Scientist: The binder covers a patch of strands and histidine-rich loops, bordered by helix, on a bacterial cupin domain-containing protein.

The target sequence is: MPFVDLNQIQPIEILPGVRIRTPHLNQLMLSYLEMDEGTVVPSHSHPHEQGGILLKGKLELTIGDEVRVVEPGSLFLIPANVPHKAVAVVGPVVVLDVFSPIREDYAALFNKYIPTAPTPKTPASGSGRTSEPTACGPGCDS

The starting minibinder, with three helices, is: GMTFEEVMDEPSKNAVQYYKDIGIDDIEDLKVAIKNLRIFLEKYAKPGEKPEDLFKAFVGLLP

The predicted pose of the binder on its target:
């Protein structure tokens, strides 16, 4: 389904007080991130490019050598392999992140803990479920 | 650079090396990272998993 209802997605706690929901396509991942006040995502880097927007709260972001307390509506870009750190200075913090390519570890967690109806899996499996089984002989349901 | 008490378990050594590799020289930041790593290990580590693989999984969760 192209329209995502966040209320139907179980948040996954990745650190104490930090939760994500990561609906994704093949090349693009959205990450709806929530942080309780006072929580810290420690310094780290990853090869995935990241952009984000703060939706709620106040967040102290360190990206490379630059530090800023950002407010709702602030956009930020994190190039591949640039170290970054986040502190929720006024919570609750809500961030929408975008990753490309997708974070495969996040995708694995999302698929493991979101057991709802068909996920937007890319491979068309060619499953017989979309066709009537055996309404006939060859191709059968014809 | 960074020095953390001489008594370091393997998870702490992985975090220290990681901070060196990414160029972070901040002991308080490292202490938070180690605290979060220990919580992650308590919650997700399974028997037989290698420390290096668990550390990679932990870092892979950081947004």
């Amino acid at each position: 389904m192209p329209f995502v209802d966040l209320n139907q997605i179980q948040p996954i706690e990745i650190l104490p007080g930090v939760r994500i929901r990561t609906p994704h396509l093949n090349q693009l991942m959205l990450s709806y991130l929530e942080m309780d006040e006072g929580t810290v995502v420690p310094s780290h880097s990853h090869p995935h490019e990241q952009g984000g927007i703060l939706l709620k709260g106040k967040l102290e972001l360190t990206i490379g050598d630059e530090v800023r307390v950002v407010e709702p509506g602030s956009l930020f870009l994190i190039p591949a392999n640039v170290p970054h750190k986040a502190v929720a200075v006024v919570g609750p913090v809500v961030v929408l992140d975008v990753f490309s390519p997708i974070r495969e570890d996040y995708a694995a967690l999302f698929n493991k803990y979101i057991p709802t109806a068909p996920t937007p899996k890319t491979p068309a499996s060619g499953s017989g479920r979309t066709s009537e089984p055996t309404a006939c002989g060859p191709g059968c349901d014809s | 650079g960074m020095t953390f008490e001489e008594v370091m378990d393997e998870p702490s050594k992985n975090a220290v090396q990681y901070y060196k590799d990414i160029g972070i020289d901040d002991i308080e930041d490292l202490k938070v990272a180690i605290k979060n790593l220990r919580i992650f290990l308590e919650k997700y580590a399974k028997p037989g998993e290698k420390p290096e693989d668990l550390f990679k999984a932990f870092v892979g969760l950081l947004p």

How should I read the outcomes?

Colleague: Every structure here is predicted, and each verdict on binding is computed from the modelled interface rather than measured. Each step is compared with the parent, the best design so far.

Scientist: What does I24V+E49D do?

Colleague: Predicted binding is improved, and both substitutions carry forward. In a binder loop, the smaller valine rests against target S43 and P83, as isoleucine did. Neither acid at position 49 makes lasting contact with the target. The contacts don't explain the gain or single out either substitution.

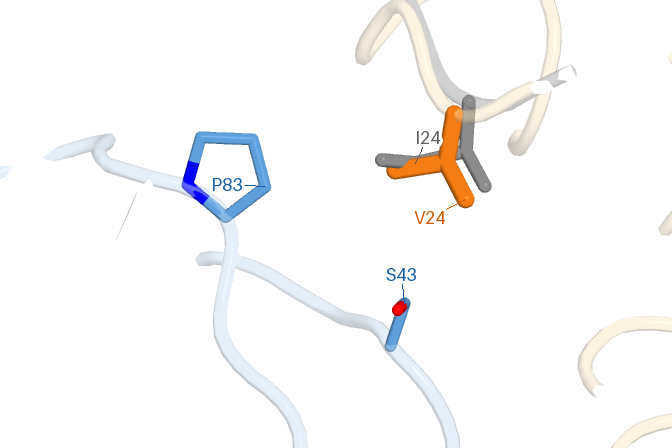
I24V beside target S43 and P83, with the old side chain gray, the new one orange and target residues blue. In every panel, a dashed line is a polar contact in that particular model; some don't hold up in repeat predictions, and the text doesn't count them.

Scientist: And V32L+L61M?

Colleague: Predicted binding is much weaker, so the parent stays. In the binder's second helix, L32 still meets target V40. In the third, M61 keeps target I14 and the backbone hydrogen bond to Y106, and adds L109. With those contacts preserved, the longer side chains may simply fit less well.

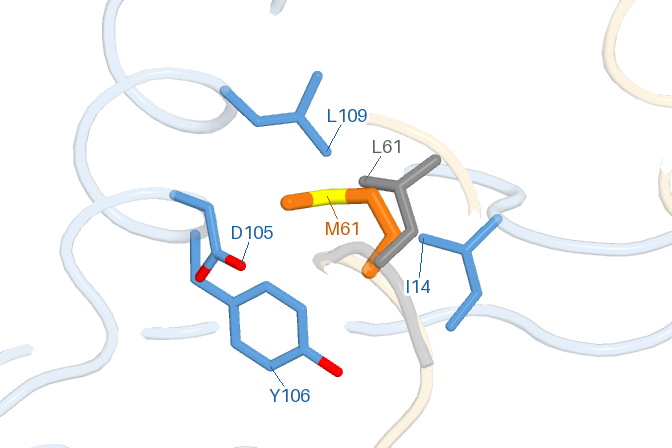
L61M near target I14, D105, Y106 and L109.

Scientist: What about F58V?

Colleague: It greatly reduces predicted binding. F58, in the binder's third helix, lies against target L15, whereas the variant cannot be placed reliably on the target. Valine probably leaves a gap where the ring sat, and its branching suits a helix poorly.

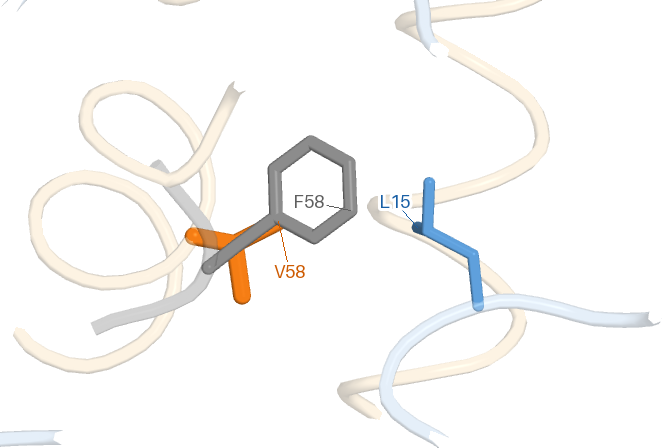
F58V near target L15, with the variant overlaid on the parent's pose.

Scientist: How does L61M fare alone?

Colleague: Predicted binding is reduced. Methionine retains the contact with target I14 and the backbone bond to Y106, so leucine's branched, less flexible shape may be what matters. The loss is smaller than with V32L included, suggesting that V32L carries its own cost.

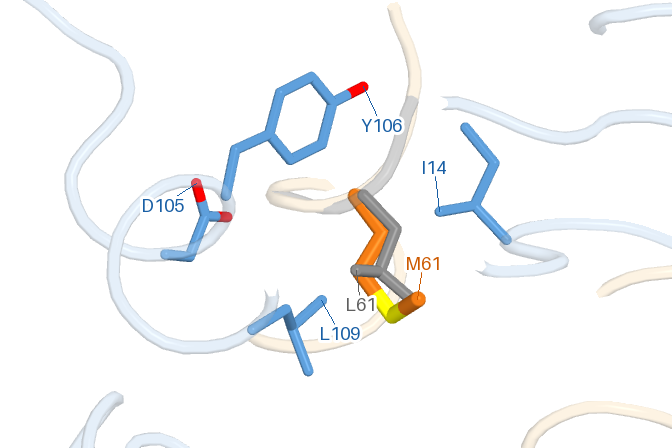
L61M alone, beside target I14, D105, Y106 and L109.

Scientist: What happens with A33M+N36Y?

Colleague: Predicted binding is stronger, and this becomes the parent. Both sit in the binder's second helix. M33 touches target P42, as alanine did. Binder N36 reached only target L15, but tyrosine also covers P16, V40 and P42, a nonpolar surface that plausibly suits a broad ring. Binder F40 and Y44 also gain target Y113, while binder D29 loses its bonds to target S43. The credit belongs to the pair.

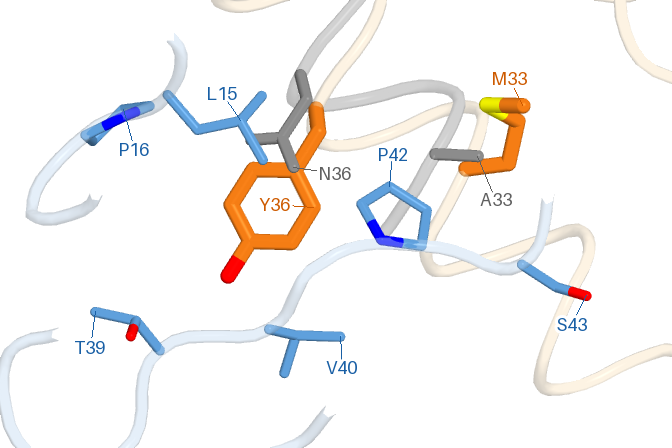
N36Y and A33M near target L15, P16, V40 and P42.

Scientist: And V24T+L62N?

Colleague: Predicted binding is sharply reduced. Binder T24 loses target P83 and only grazes S43. In the binder's tail, N62 loses target P42 and the backbone bond to H44. Both substitutions put polar groups where nonpolar ones met prolines, a likely cost, though their shares can't be separated.

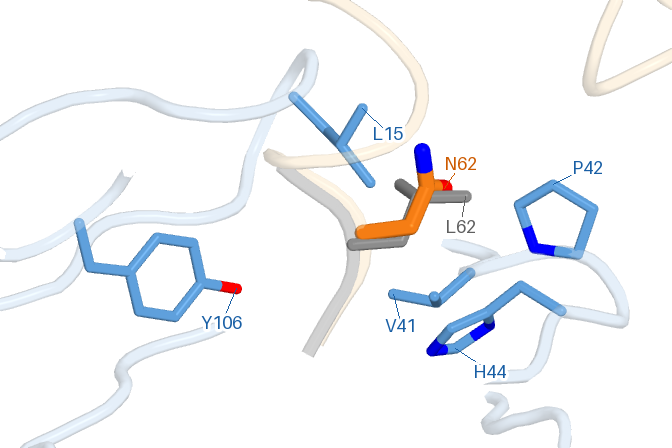
L62N among target L15, V41, P42, H44 and Y106.

Scientist: What does P11A bring?

Colleague: Stronger predicted binding, so it joins the parent. Position 11, in the binder's first helix, has no persistent contact with the target either way. Proline disrupts helices and alanine favors them, so the effect may come through the binder's shape. Elsewhere, binder D29 regains its hydrogen bonds to target S43 and gives up a salt bridge to K85.

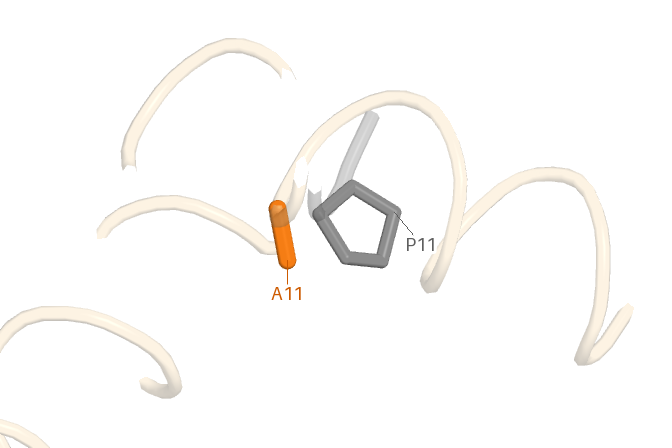
P11A, with no target residue near enough to show.

Scientist: How about Y19F?

Colleague: Predicted binding is far weaker. Y19, in the binder's first helix, leans on target S43 and hydrogen bonds to its backbone. Phenylalanine lacks the hydroxyl and loses both interactions, and binder Y18 lets go of target H44 and S45. The hydroxyl seems to help position this helix.

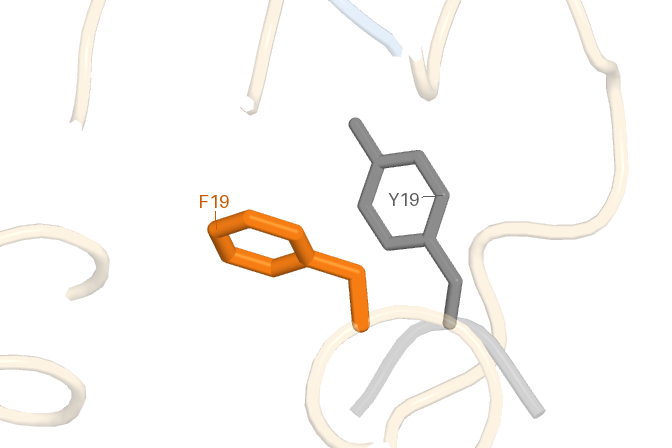
Y19F, with the parent overlaid on the new pose and no target residue near enough to show.

Scientist: What comes of I22E+P63V?

Colleague: A large reduction in predicted binding. In the binder's first helix, E22 trades contact with target H44 for a hydrogen bond to S45. At the binder's tip, V63 reaches target L33 and F99 but loses I14 and the backbone bond to H46. Either the new charge or the loss of proline's rigidity could be responsible.

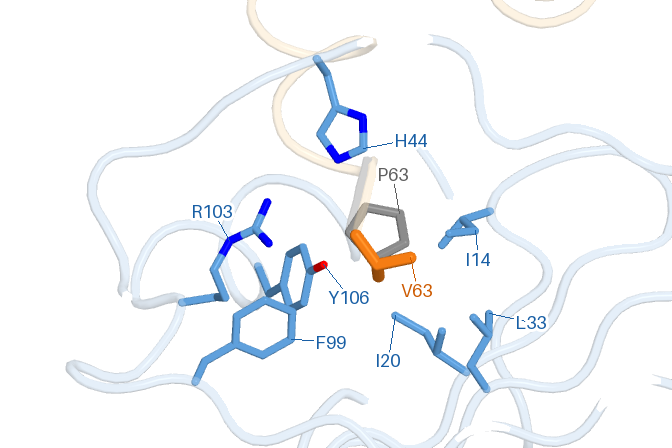
P63V among target I14, L33, H44 and F99.

Scientist: And M33F+I39E?

Colleague: Predicted binding is essentially unchanged, and the parent is kept. Binder F33 meets target P42 as methionine did, while E39, further along that helix, only brushes the target P16 that isoleucine covered. Both positions may be tolerant, or the effects may cancel.

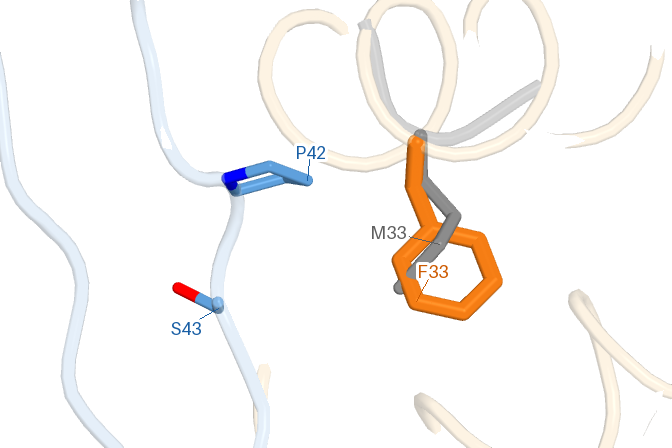
M33F beside target P42 and S43.

Scientist: What does Y19S do?

Colleague: It weakens predicted binding. Serine has a hydroxyl but is presumably too short to deliver it, and the contact and hydrogen bond with target S43 disappear. Together with Y19F, this suggests the site needs both tyrosine's reach and its hydroxyl. Why serine costs less than phenylalanine is unclear.

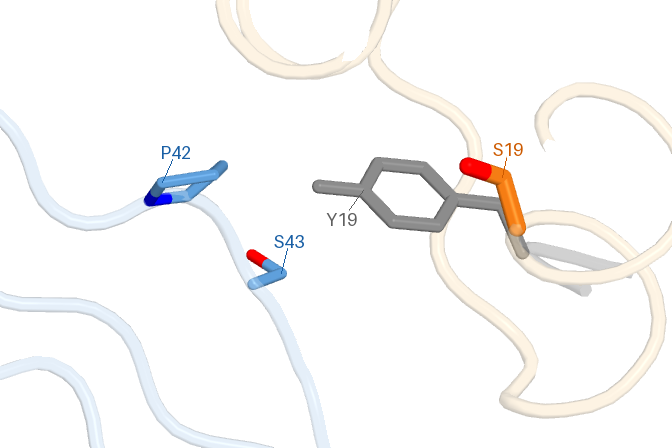
Y19S near target P42 and S43.

Scientist: How does M33I+L54Q turn out?

Colleague: Predicted binding is reduced. Binder I33 still touches target P42. In the third helix, Q54 loses leucine's contact with target Y113, and binder F40 and Y44 lose that ring too. Polar glutamine may loosen this nonpolar cluster, although M33I could contribute.

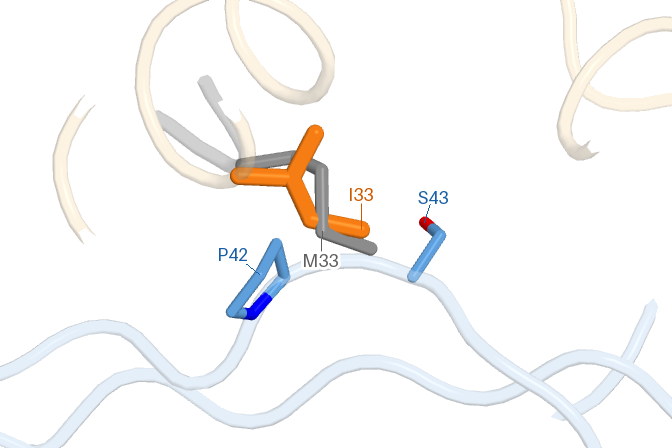
M33I beside target P42 and S43.

Scientist: And F40Y?

Colleague: This step leaves predicted binding about the same, so it isn't carried forward. Binder F40, in the second helix, touches target Y113, while tyrosine finds no lasting partner. That particular contact appears dispensable.

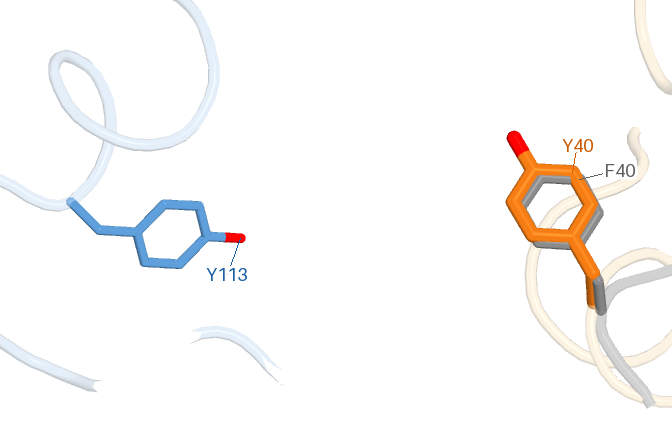
F40Y near target Y113.

Scientist: What about I39L+L62W?

Colleague: Predicted binding is weaker. Binder L39 only skims target P16. Binder W62 keeps leucine's contacts and adds target V41 and P42, but its neighbor P63 loses V41. The bulky ring may shift the tail, or the looser fit at position 39 may be the cost.

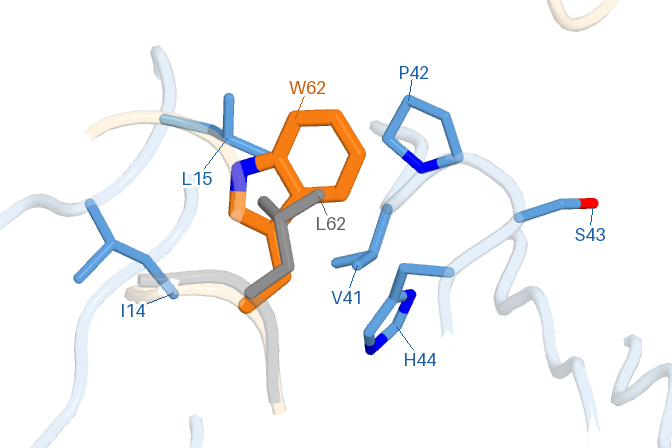
L62W among target L15, V41, P42 and H44.

Scientist: What follows from I22Q+P63S?

Colleague: Much weaker predicted binding. Binder Q22 still meets target H44 and P83. Binder S63 gains hydrogen bonds to target Q50 and Y106 but loses I14, V41 and the backbone bond to H46. New polar bonds apparently don't replace proline's fit, though position 22 also turns polar, so the cause is uncertain.

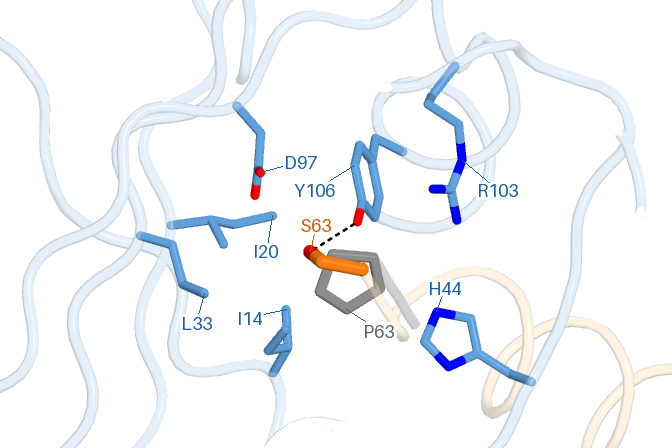
P63S among target I14, L33, H44 and Y106.

Scientist: And I39L+L61F?

Colleague: The pair reduces predicted binding. Here binder L39 holds on to target P16. The parent's L61 nestles among target I14, L109, F110 and I114, and phenylalanine loses F110 and I114. A flat ring probably fits this hollow less well, although I39L is not ruled out.

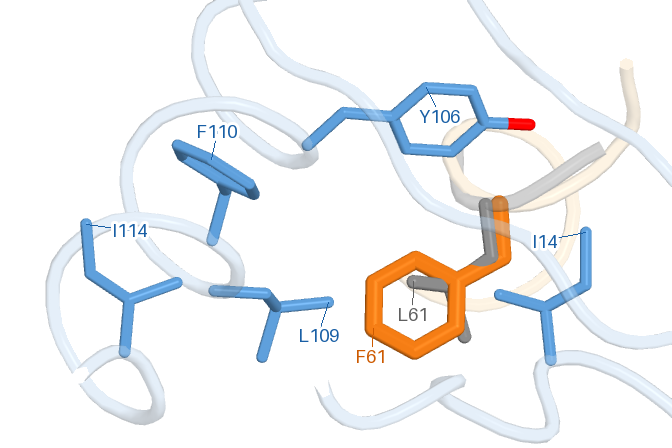
L61F among target I14, Y106, L109, F110 and I114.

Scientist: What does D29L+V32A do?

Colleague: Predicted binding is greatly reduced. In the binder's second helix, leucine cannot make aspartate's hydrogen bonds to target S43 and keeps only K85. Binder A32 no longer reaches target V40. Either loss could matter.

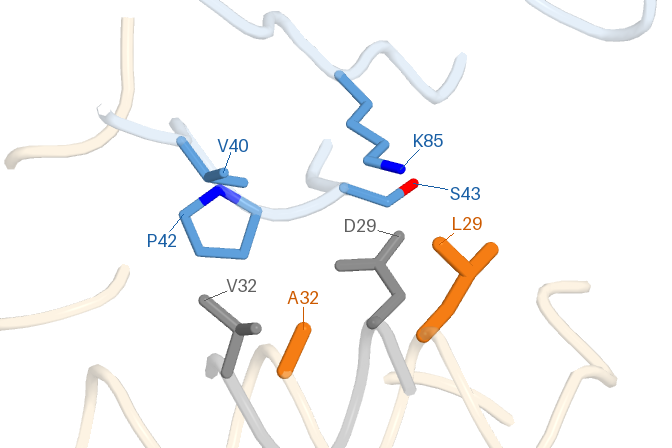
D29L and V32A near target V40, P42, S43 and K85.

Scientist: Which design is best overall?

Colleague: The one carrying P11A+I24V+A33M+N36Y+E49D. Its predicted binding is far stronger than the starting design's, and its interface is modelled with confidence.

Its sequence is: GMTFEEVMDEASKNAVQYYKDIGVDDIEDLKVMIKYLRIFLEKYAKPGDKPEDLFKAFVGLLP

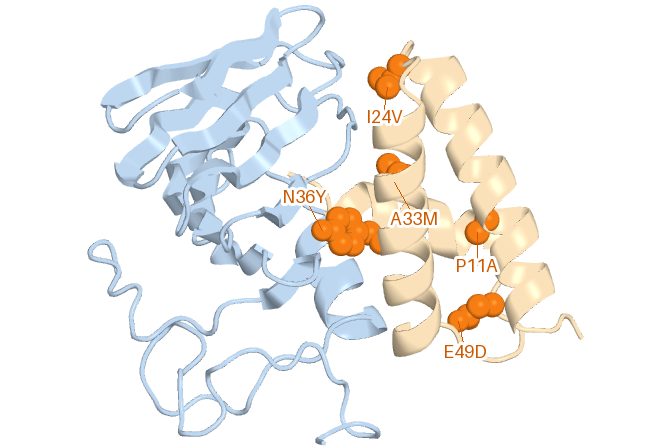
The final complex, with the target pale blue, the binder pale orange and the substituted side chains as orange spheres.

Scientist: So what does this target want from a binder?

Colleague: The predictions favor well-placed hydrogen bonds to target S43, from binder Y19 and probably D29, with nonpolar side chains nearby at binder positions 22 and 24. They favor a ring at binder 58 against target L15, and leucine at 61 over methionine or, less certainly, phenylalanine. Paired substitutions suggest keeping the binder's L62 and P63, whose backbone bonds to the target's histidines, along with valine at 32 and leucine at 54. Binder Y36 with M33 suits the nonpolar surface around target P42, and alanine is preferred to proline at binder 11, away from the interface.

Binder position 40 accepts tyrosine, and 33 and 39 may allow some variety. Elsewhere, the predictions argue against removing the bonds to target S43, making nonpolar contacts polar, or enlarging side chains that already fit.